The surface this nanobody covers is a patch of helix with an adjoining loop, where exposed hydrophobic side chains lie beside polar ones. It belongs to an HTH luxR-type domain-containing protein from unclassified Bacteroidota.

Target sequence: MIGKHVAEIVNLNIMSHESKPLLTQSEIIVLNLLSQGFKRSVVASKMGNSINAVNFHCKNIFRKLETDNLVTALEKARQQKIL

Starting nanobody: QVQLVESGGGLVQAGDSLRLSCAASGRIDSQPTVAWFRQAPGKEREFVAAIIWLIDKTYYADSVRGRFTISKDNAKNTVNLRMNSLKSEDTAIYYCAAGKAKGYYGILRESEVAYWGQGTQVTVSS

The two are predicted to dock like this:
């Protein structure tokens, strides 16, 4: 039944705590690579994306974490255990 | 474009360990998540574990957390599933899958899978 599969997905979300912001998979990858010290151009290359796509993800990450720069975004992500 | 081939399935006793491997041909960087799914007889296919290849972040279903470990081997271009403390309930066909999750976690839904392997049978007798 489709309901059981959906319930397992919801249960995994509950176990991850609701305090975590809802970053997409691409945003999580971008943020994780930036946390390792890679420049955005290198992040783009590693993901097979344009640098514009990486910049778009950063803009969304900052908006979702309610920050305006990478340093504070990384700090919030670590506090929320997203990283 | 990308082909996934599972191996390592077989018949084991409850309490045993088993290691599955998923060999990928071609570049998998367009599909950032590699996952294992399983389907027991008469049941729907269910998520087991996933790894986001580029960053090594892993995710597990509650039913296998603490018993199964997903990992990658960049040199062999493989993703492995080490299954410890196997139970009869783990009997299923195990499928390797690659895709891009659209949700808020790295958990891959069936609708998000781009490539499936053909599956490998794991049978756990009590």
């Amino acid at each position: 039944m489709i309901g059981k599969h959906v319930a397992e997905i919801v249960n995994l979300n509950i176990m991850s705590h609701e305090s975590k912001p809802l970053l997409t998979q691409s945003e999580i990858i971008v943020l994780n690579l930036l946390s390792q010290g890679f420049k955005r151009s290198v992040v783009a290359s590693k993901m097979g994306n344009s640098i514009n796509a990486v910049n778009f993800h950063c803009k969304n990450i900052f908006r979702k974490l309610e920050t305006d720069n990478l340093v504070t975004a990384l700090e919030k992500a670590r506090q929320q255990k997203i990283l | 474009q990308v082909q996934l081939v599972e191996s390592g399935g077989g018949l084991v006793q409850a309490g045993d360990s088993l290691r599955l491997s998923c060999a990928a041909s071609g570049r998998i960087d367009s599909q950032p998540t590699v996952a294992w799914f399983r389907q027991a007889p008469g049941k729907e296919r269910e998520f087991v574990a996933a790894i986001i290849w580029l960053i090594d972040k892993t995710y597990y279903a509650d039913s296998v957390r603490g018993r199964f470990t997903i990992s990658k081997d960049n040199a062999k271009n493989t993703v492995n599933l080490r299954m410890n403390s196997l139970k009869s309930e783990d009997t299923a066909i195990y499928y390797c899958a690659a895709g891009k999750a659209k949700g808020y976690y790295g958990i891959l839904r069936e609708s998000e899978v781009a490539y499936w392997g053909q599956g490998t049978q794991v049978t756990v007798s009590s």

Residues are numbered sequentially along each chain, not by an antibody scheme. All three of the nanobody's binding loops take part. In CDR1, Thr33 hydrogen-bonds to target Gln25. In CDR2, Ile52 rests against target Gln25 and Ile29, Leu54 against target Met47, and Ile55 against target Ile29, Asn32 and Leu33. In CDR3, Ala101 meets target Gln25 and bonds to it through the backbone, while Tyr104 covers target Leu22.

Each mutant is built from, and compared with, the best design so far, called the reference. All structures and outcomes here come from computation, not from experiment.

What happens with Asp29→Ile, Thr33→Phe, Ala101→Gly and Tyr104→Phe in the nanobody?

Prediction: The modelled interaction gets weaker. The mutant cannot be placed reliably, so its contacts are unknown. Phenylalanine lacks the hydroxyl that Thr33 offers target Gln25, which is one possible cost among the four changes.

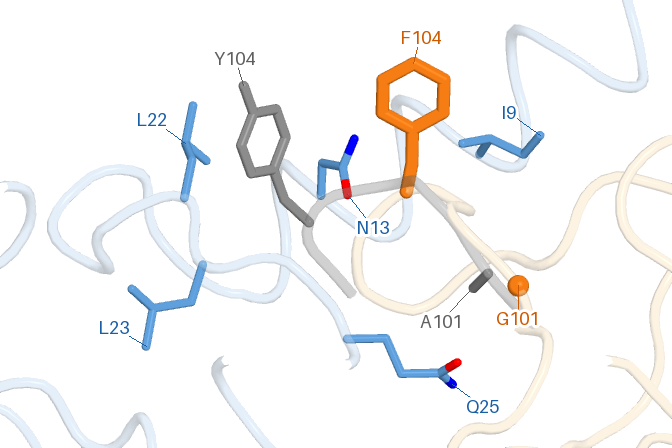
Tyr104→Phe and Ala101→Gly on the reference pose near target Leu22 and Gln25, with old side chains gray, new ones orange and target residues blue. Here and below, any dashes link polar atoms that lie close in one sampled model; some don't hold up in repeat predictions, and the text doesn't count them.

How about Ala101→Pro, Tyr105→Arg, Ile107→Thr and Arg109→Leu, all in CDR3?

Prediction: This set is predicted to weaken binding. Of the four original residues, only Ala101 has a steady contact, with target Gln25. Without a trustworthy model of the new complex, the cause stays open.

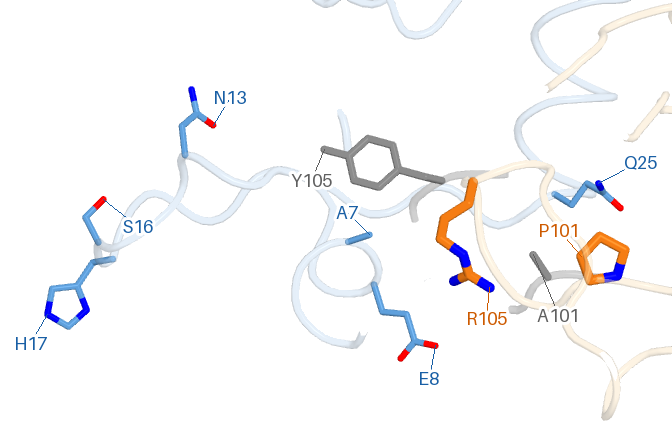
Tyr105→Arg and Ala101→Pro, with target Asn13, His17 and Gln25.

What do Thr33→Ser, Ile52→Gln, Leu54→Gln and Ala101→Thr do together?

Prediction: They weaken the modelled interaction, and no dependable pose emerges. Ile52 and Leu54 cover target Ile29 and Met47 in the reference, and polar glutamines may be poor partners for that greasy surface.

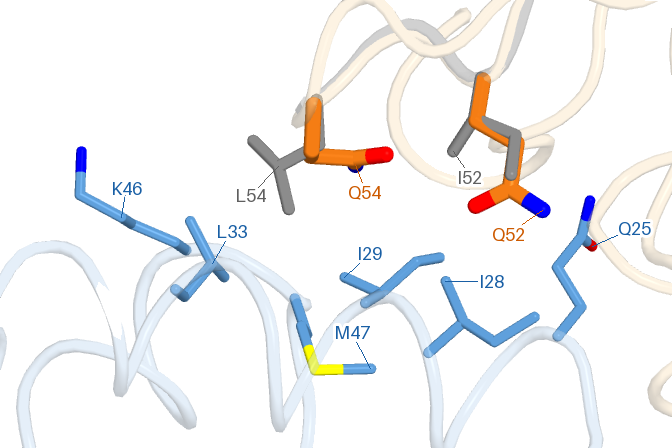
Leu54→Gln and Ile52→Gln laid onto the reference pose, beside target Gln25, Ile29 and Met47.

What comes of pairing Gln31→Glu with Trp53→Leu?

Prediction: The modelled interaction gets stronger, and this mutant becomes the reference. Gln31 has no steady contact, but Glu31 hydrogen-bonds to target Ser26, bonds through its backbone to target Gln25, and lies against target Ile29 and Met47. Glutamate seems suited to this spot, with a carbon stem for the hydrophobic residues and a carboxylate for the serine.

The pose also shifts, letting binder Ser30 bond to the backbone of target Met47 and binder Leu54 reach target Ile29. Position 53 has no steady contact before or after, but losing a bulky tryptophan could contribute to the shift, so the credit belongs to the pair.

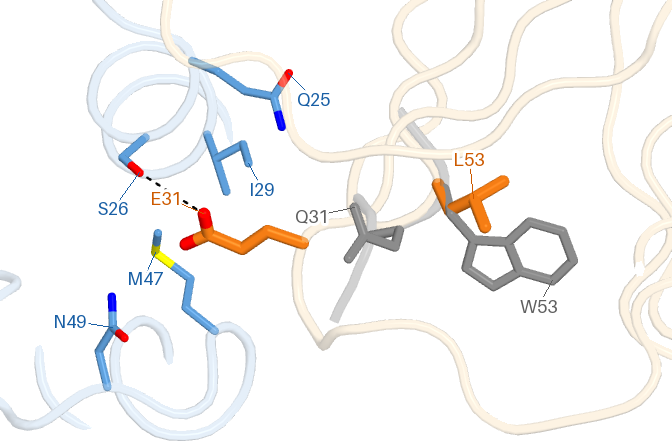
Gln31→Glu and Trp53→Leu, with the old binder laid onto the new pose near target Gln25, Ser26, Ile29 and Met47.

Where do Glu31→Thr and Ile52→Pro lead?

Prediction: Binding is predicted to weaken. The new pose is uncertain, but threonine may be too short to reach target Ser26. Proline may also distort CDR2 where Ile52 meets target Gln25 and Ile29.

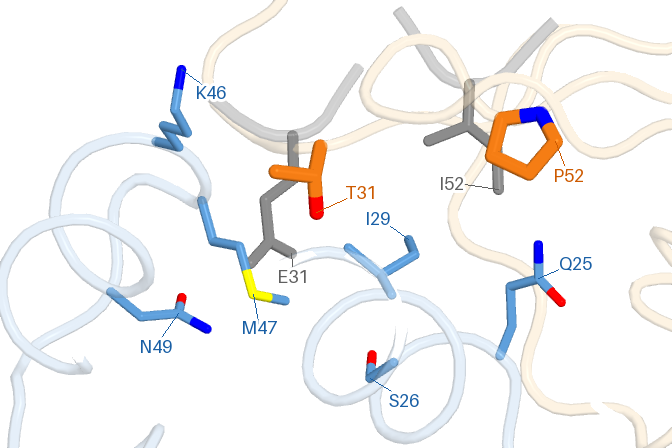
Glu31→Thr and Ile52→Pro, with target Gln25, Ser26, Ile29 and Met47.

What does Thr33→Ser do alone?

Prediction: The modelled interaction is about the same, so the reference keeps threonine. The hydrogen bond to target Gln25 fades to a light touch, and binder Leu54 loses a contact with target Lys46, neither at an evident cost.

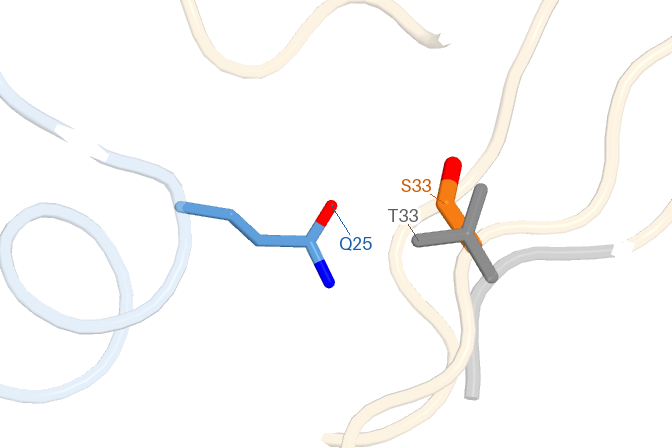
Thr33→Ser beside target Gln25.

And Lys57→Met, in CDR2?

Prediction: Computed binding hardly changes, and the replacement is not kept. Lysine only grazes target Ile28, Ile82 and Leu83, whereas methionine settles against Ile28. The pose shifts and binder Tyr105 loses contact with target Leu22, which may cancel the benefit of that hydrophobic match.

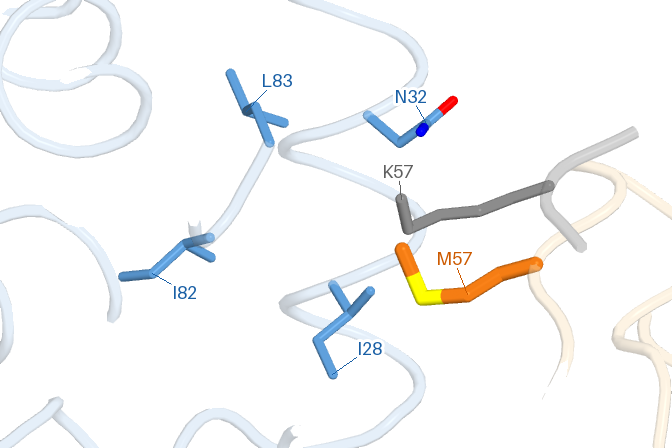
Lys57→Met near target Ile28, Ile82 and Leu83.

What if Lys57→Met comes with Asp29→Pro, Pro32→Tyr and Ala101→Pro?

Prediction: The modelled interaction gets much stronger, and all four replacements enter the reference. On the binder, Met57 again meets target Ile28, Pro101 rests on target Gln25 as alanine did, Tyr32 brushes the same glutamine, and position 29 still has no steady contact.

The pose shifts, and hydrogen bonds appear from binder Glu31 to target Asn49, from binder Lys100 to target Ser26, and between the backbones of binder Tyr105 and target Leu23. Meanwhile, binder Leu54 leaves target Lys46, and Tyr105 leaves target Leu22. The new prolines may hold the loops in a favorable shape, though no mutant isolates them. Met57 made no difference alone, so it is unlikely to be the whole explanation.

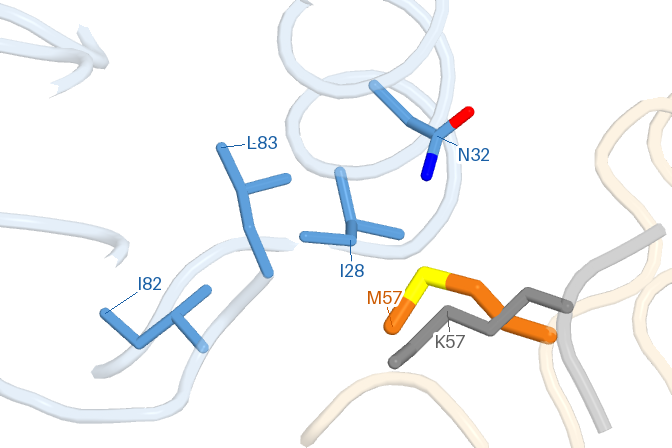
Lys57→Met, with target Ile28, Asn32, Ile82 and Leu83.

How does the design respond to Glu31→Pro?

Prediction: This is predicted to weaken binding sharply. Proline makes none of glutamate's hydrogen bonds and only skims target Gln25, Ile29 and Met47, probably because it has neither a backbone NH nor a polar tip. As the pose moves, binder Lys100 and Gly106 lose their bonds to target Ser26 and Gln25, respectively. New contacts from binder Leu54 to target Leu33 and Lys46 do not compensate.

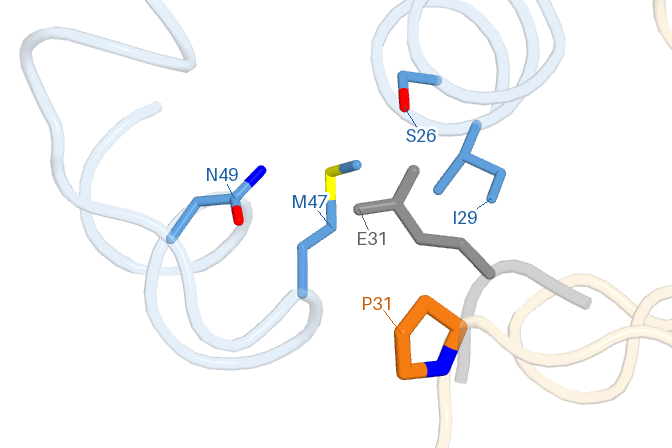
Glu31→Pro among target Ser26, Ile29, Met47 and Asn49.

What does Thr33→Ser do in the current reference?

Prediction: It strengthens the modelled interaction and is carried forward. Serine keeps the hydrogen bond to target Gln25 this time, while binder Gly106 loses its backbone bond to that residue. These contacts do not explain the gain, but the result shows that a neutral replacement can matter once its surroundings change.

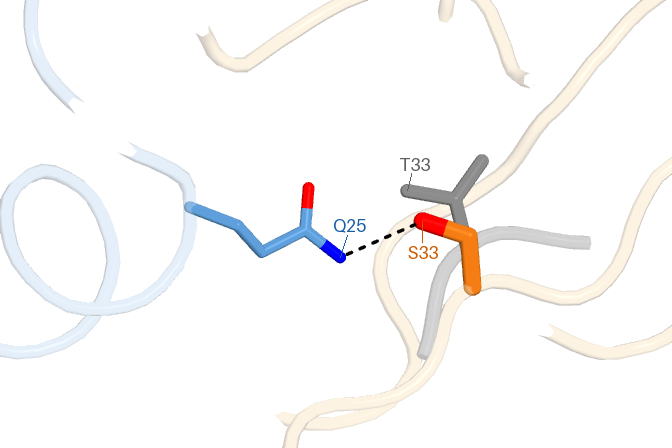
Thr33→Ser, shown with target Gln25.

What follows from Glu31→Thr with Tyr104→Asp?

Prediction: Weaker binding is expected. Thr31 keeps the backbone bond and hydrophobic contacts but loses the bonds to target Ser26 and Asn49, a plausible cause. Asp104 still lies against target Leu22. Elsewhere in the binder, Ser30 switches its bond from the backbone of target Met47 to that of Lys46, Ile55 loses target Ile28, and Tyr105 gains target Gln25.

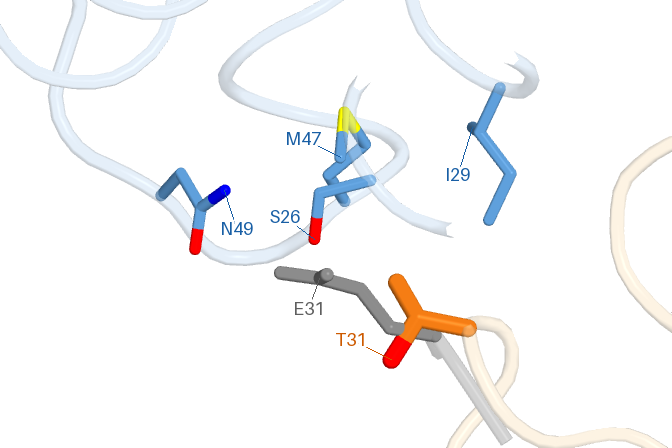
Glu31→Thr near target Ser26, Ile29, Met47 and Asn49.

What is the effect of Ser30→Ala, in CDR1?

Prediction: The modelled interaction holds about level, and the reference stays. Alanine still touches target Met47 but cannot bond to its backbone as the serine hydroxyl does, suggesting that this bond adds little.

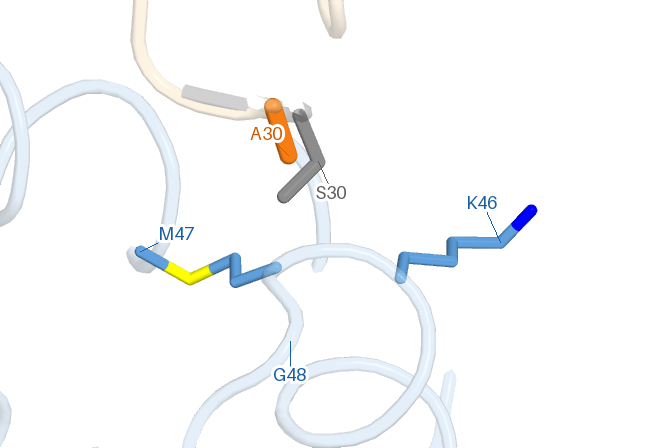
Ser30→Ala beside target Lys46, Met47 and Gly48.

How do Glu31→Asn, Ile52→Leu, Tyr104→Met and Gly106→Ser fare?

Prediction: The modelled interaction gets far weaker, with no reliable placement of the binder. Asparagine may be too short to bridge target Ser26 and Asn49 as Glu31 does, but any of the four could contribute.

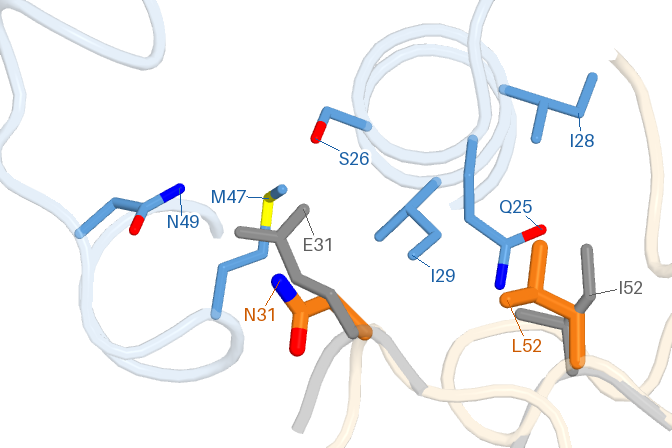
Glu31→Asn and Ile52→Leu on the reference pose, with target Gln25, Ser26, Ile29 and Asn49.

What about Ile55→Thr, Lys100→Tyr, Pro101→Tyr and Tyr105→Met?

Prediction: Together they are predicted to weaken binding greatly. All four positions touch the target in the reference. Ile55 spans target Ile28, Ile29, Asn32 and Leu33, Lys100 and Pro101 lie against target Gln25, and Tyr105 meets target Leu23 and Ile28. The mutant's contacts cannot be read with confidence, but changing so many shapes at once probably spoils the fit.

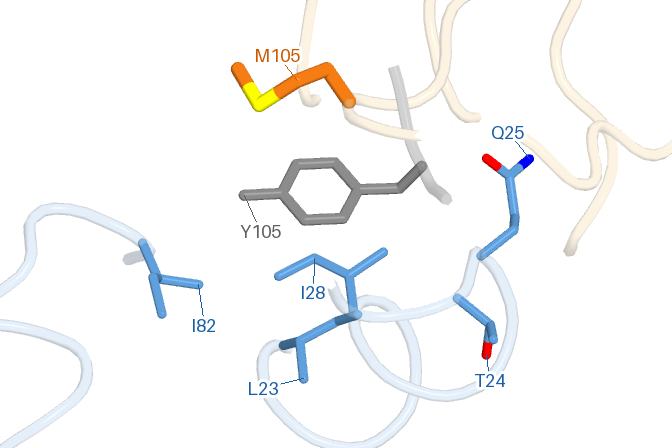
Tyr105→Met laid onto the reference pose near target Leu23, Gln25 and Ile28.

What results from Lys100→Asn and Gly106→Leu?

Prediction: A much weaker modelled interaction. Asn100 loses lysine's bond to target Ser26 and scarcely reaches target Gln25. Where glycine only brushed Gln25, Leu106 finds target Ile14 and Ile28, but its bulk may help push the binder out of position. In the shifted pose, binder Glu31 loses target Ser26 and Ile29, and binder Ser30 loses its bond to target Met47.

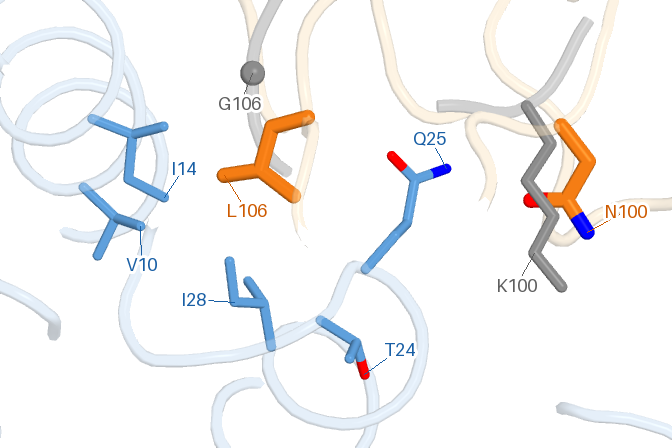
Gly106→Leu and Lys100→Asn, with the old binder laid onto the new pose near target Ile14, Gln25 and Ile28.

How do Glu31→Val and Ser33→Thr change things?

Prediction: They are predicted to weaken binding. Val31 retains the backbone bond and hydrophobic contacts but has no polar group for target Ser26 or Asn49. Thr33 still bonds to target Gln25, though it undoes an earlier gain and may share the blame. Binder Ser30 also loses its bond to target Met47, and binder Ile55 and Lys100 lose target Ile28 and Gln25, respectively.

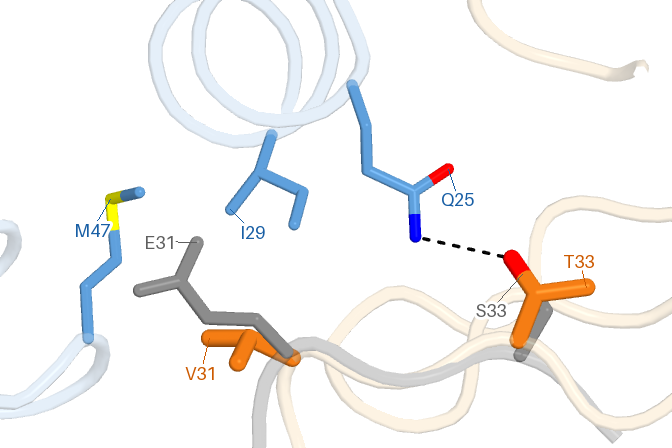
Glu31→Val and Ser33→Thr, with the old binder laid onto the new pose beside target Gln25, Ile29 and Met47.

What happens with Ile52→Leu, Ile55→Leu, Tyr104→Arg and Gly106→Lys?

Prediction: Computed binding becomes far weaker, and the pose is unresolved. Leucine branches differently from isoleucine and may fit less well around target Ile29. Long, positively charged side chains near target Leu22 and Gln25 could equally be responsible.

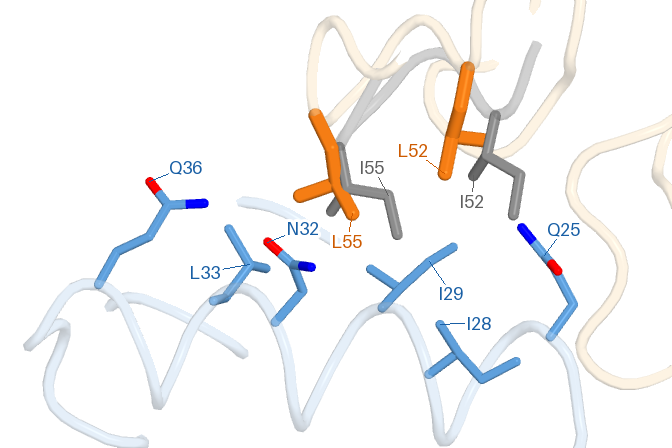
Ile55→Leu and Ile52→Leu, with target Ile28, Ile29, Asn32 and Leu33.

What does Tyr104→Glu do by itself?

Prediction: The modelled interaction is essentially unchanged, so tyrosine stays. Glutamate trades the ring's contact with target Leu22 for glancing touches along target Lys20 to Leu23, while binder Tyr105 gains contact with target Gln25. The ring at 104 appears dispensable.

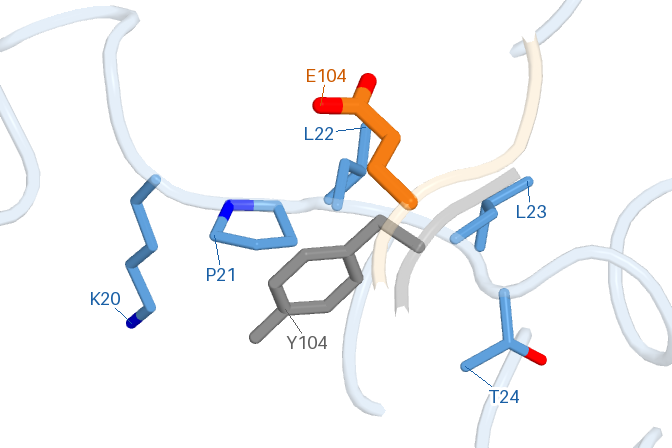
Tyr104→Glu alongside target Lys20, Pro21, Leu22 and Leu23.

The best design overall carries Asp29→Pro, Gln31→Glu, Pro32→Tyr, Thr33→Ser, Trp53→Leu, Lys57→Met and Ala101→Pro. Its interface is modelled with confidence, and it is predicted to bind much more strongly than the starting nanobody.

Final sequence: QVQLVESGGGLVQAGDSLRLSCAASGRIPSEYSVAWFRQAPGKEREFVAAIILLIDMTYYADSVRGRFTISKDNAKNTVNLRMNSLKSEDTAIYYCAAGKPKGYYGILRESEVAYWGQGTQVTVSS

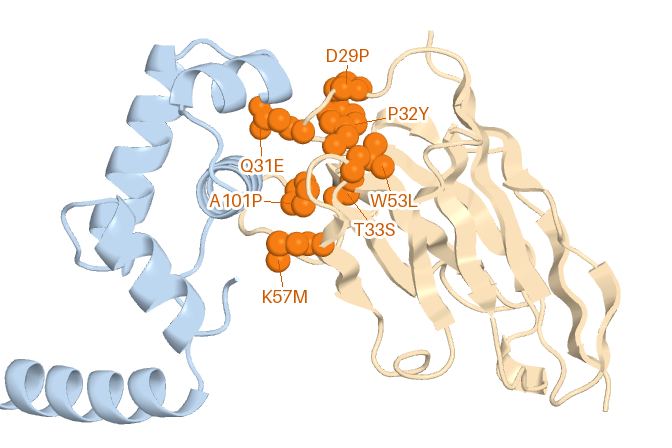
The final complex, with the target pale blue, the binder pale orange and side chains that differ from the start as orange spheres.

Against this target, the predictions favor a polar network around target Gln25, Ser26 and Asn49, bordered by hydrophobic contacts. The clearest preference is for glutamate at binder position 31, long enough to lie across target Ile29 and Met47 and still form hydrogen bonds. On the binder, a small hydroxyl side chain at 33, lysine at 100 and the backbone of Tyr105 extend the network, with Pro101 resting on target Gln25. In CDR2, the favored design uses hydrophobic Ile52, Leu54, Ile55 and Met57 to cover target Ile28, Ile29, Leu33 and Met47. Binder positions 30 and 104 look more forgiving, accepting alanine and glutamate, respectively.

The predictions argue most directly against proline at binder position 31. With less certainty, because these replacements came in groups, they also disfavor shorter side chains at 31, polar or reshaped residues in the CDR2 patch, loss of Lys100, and bulk in place of Gly106.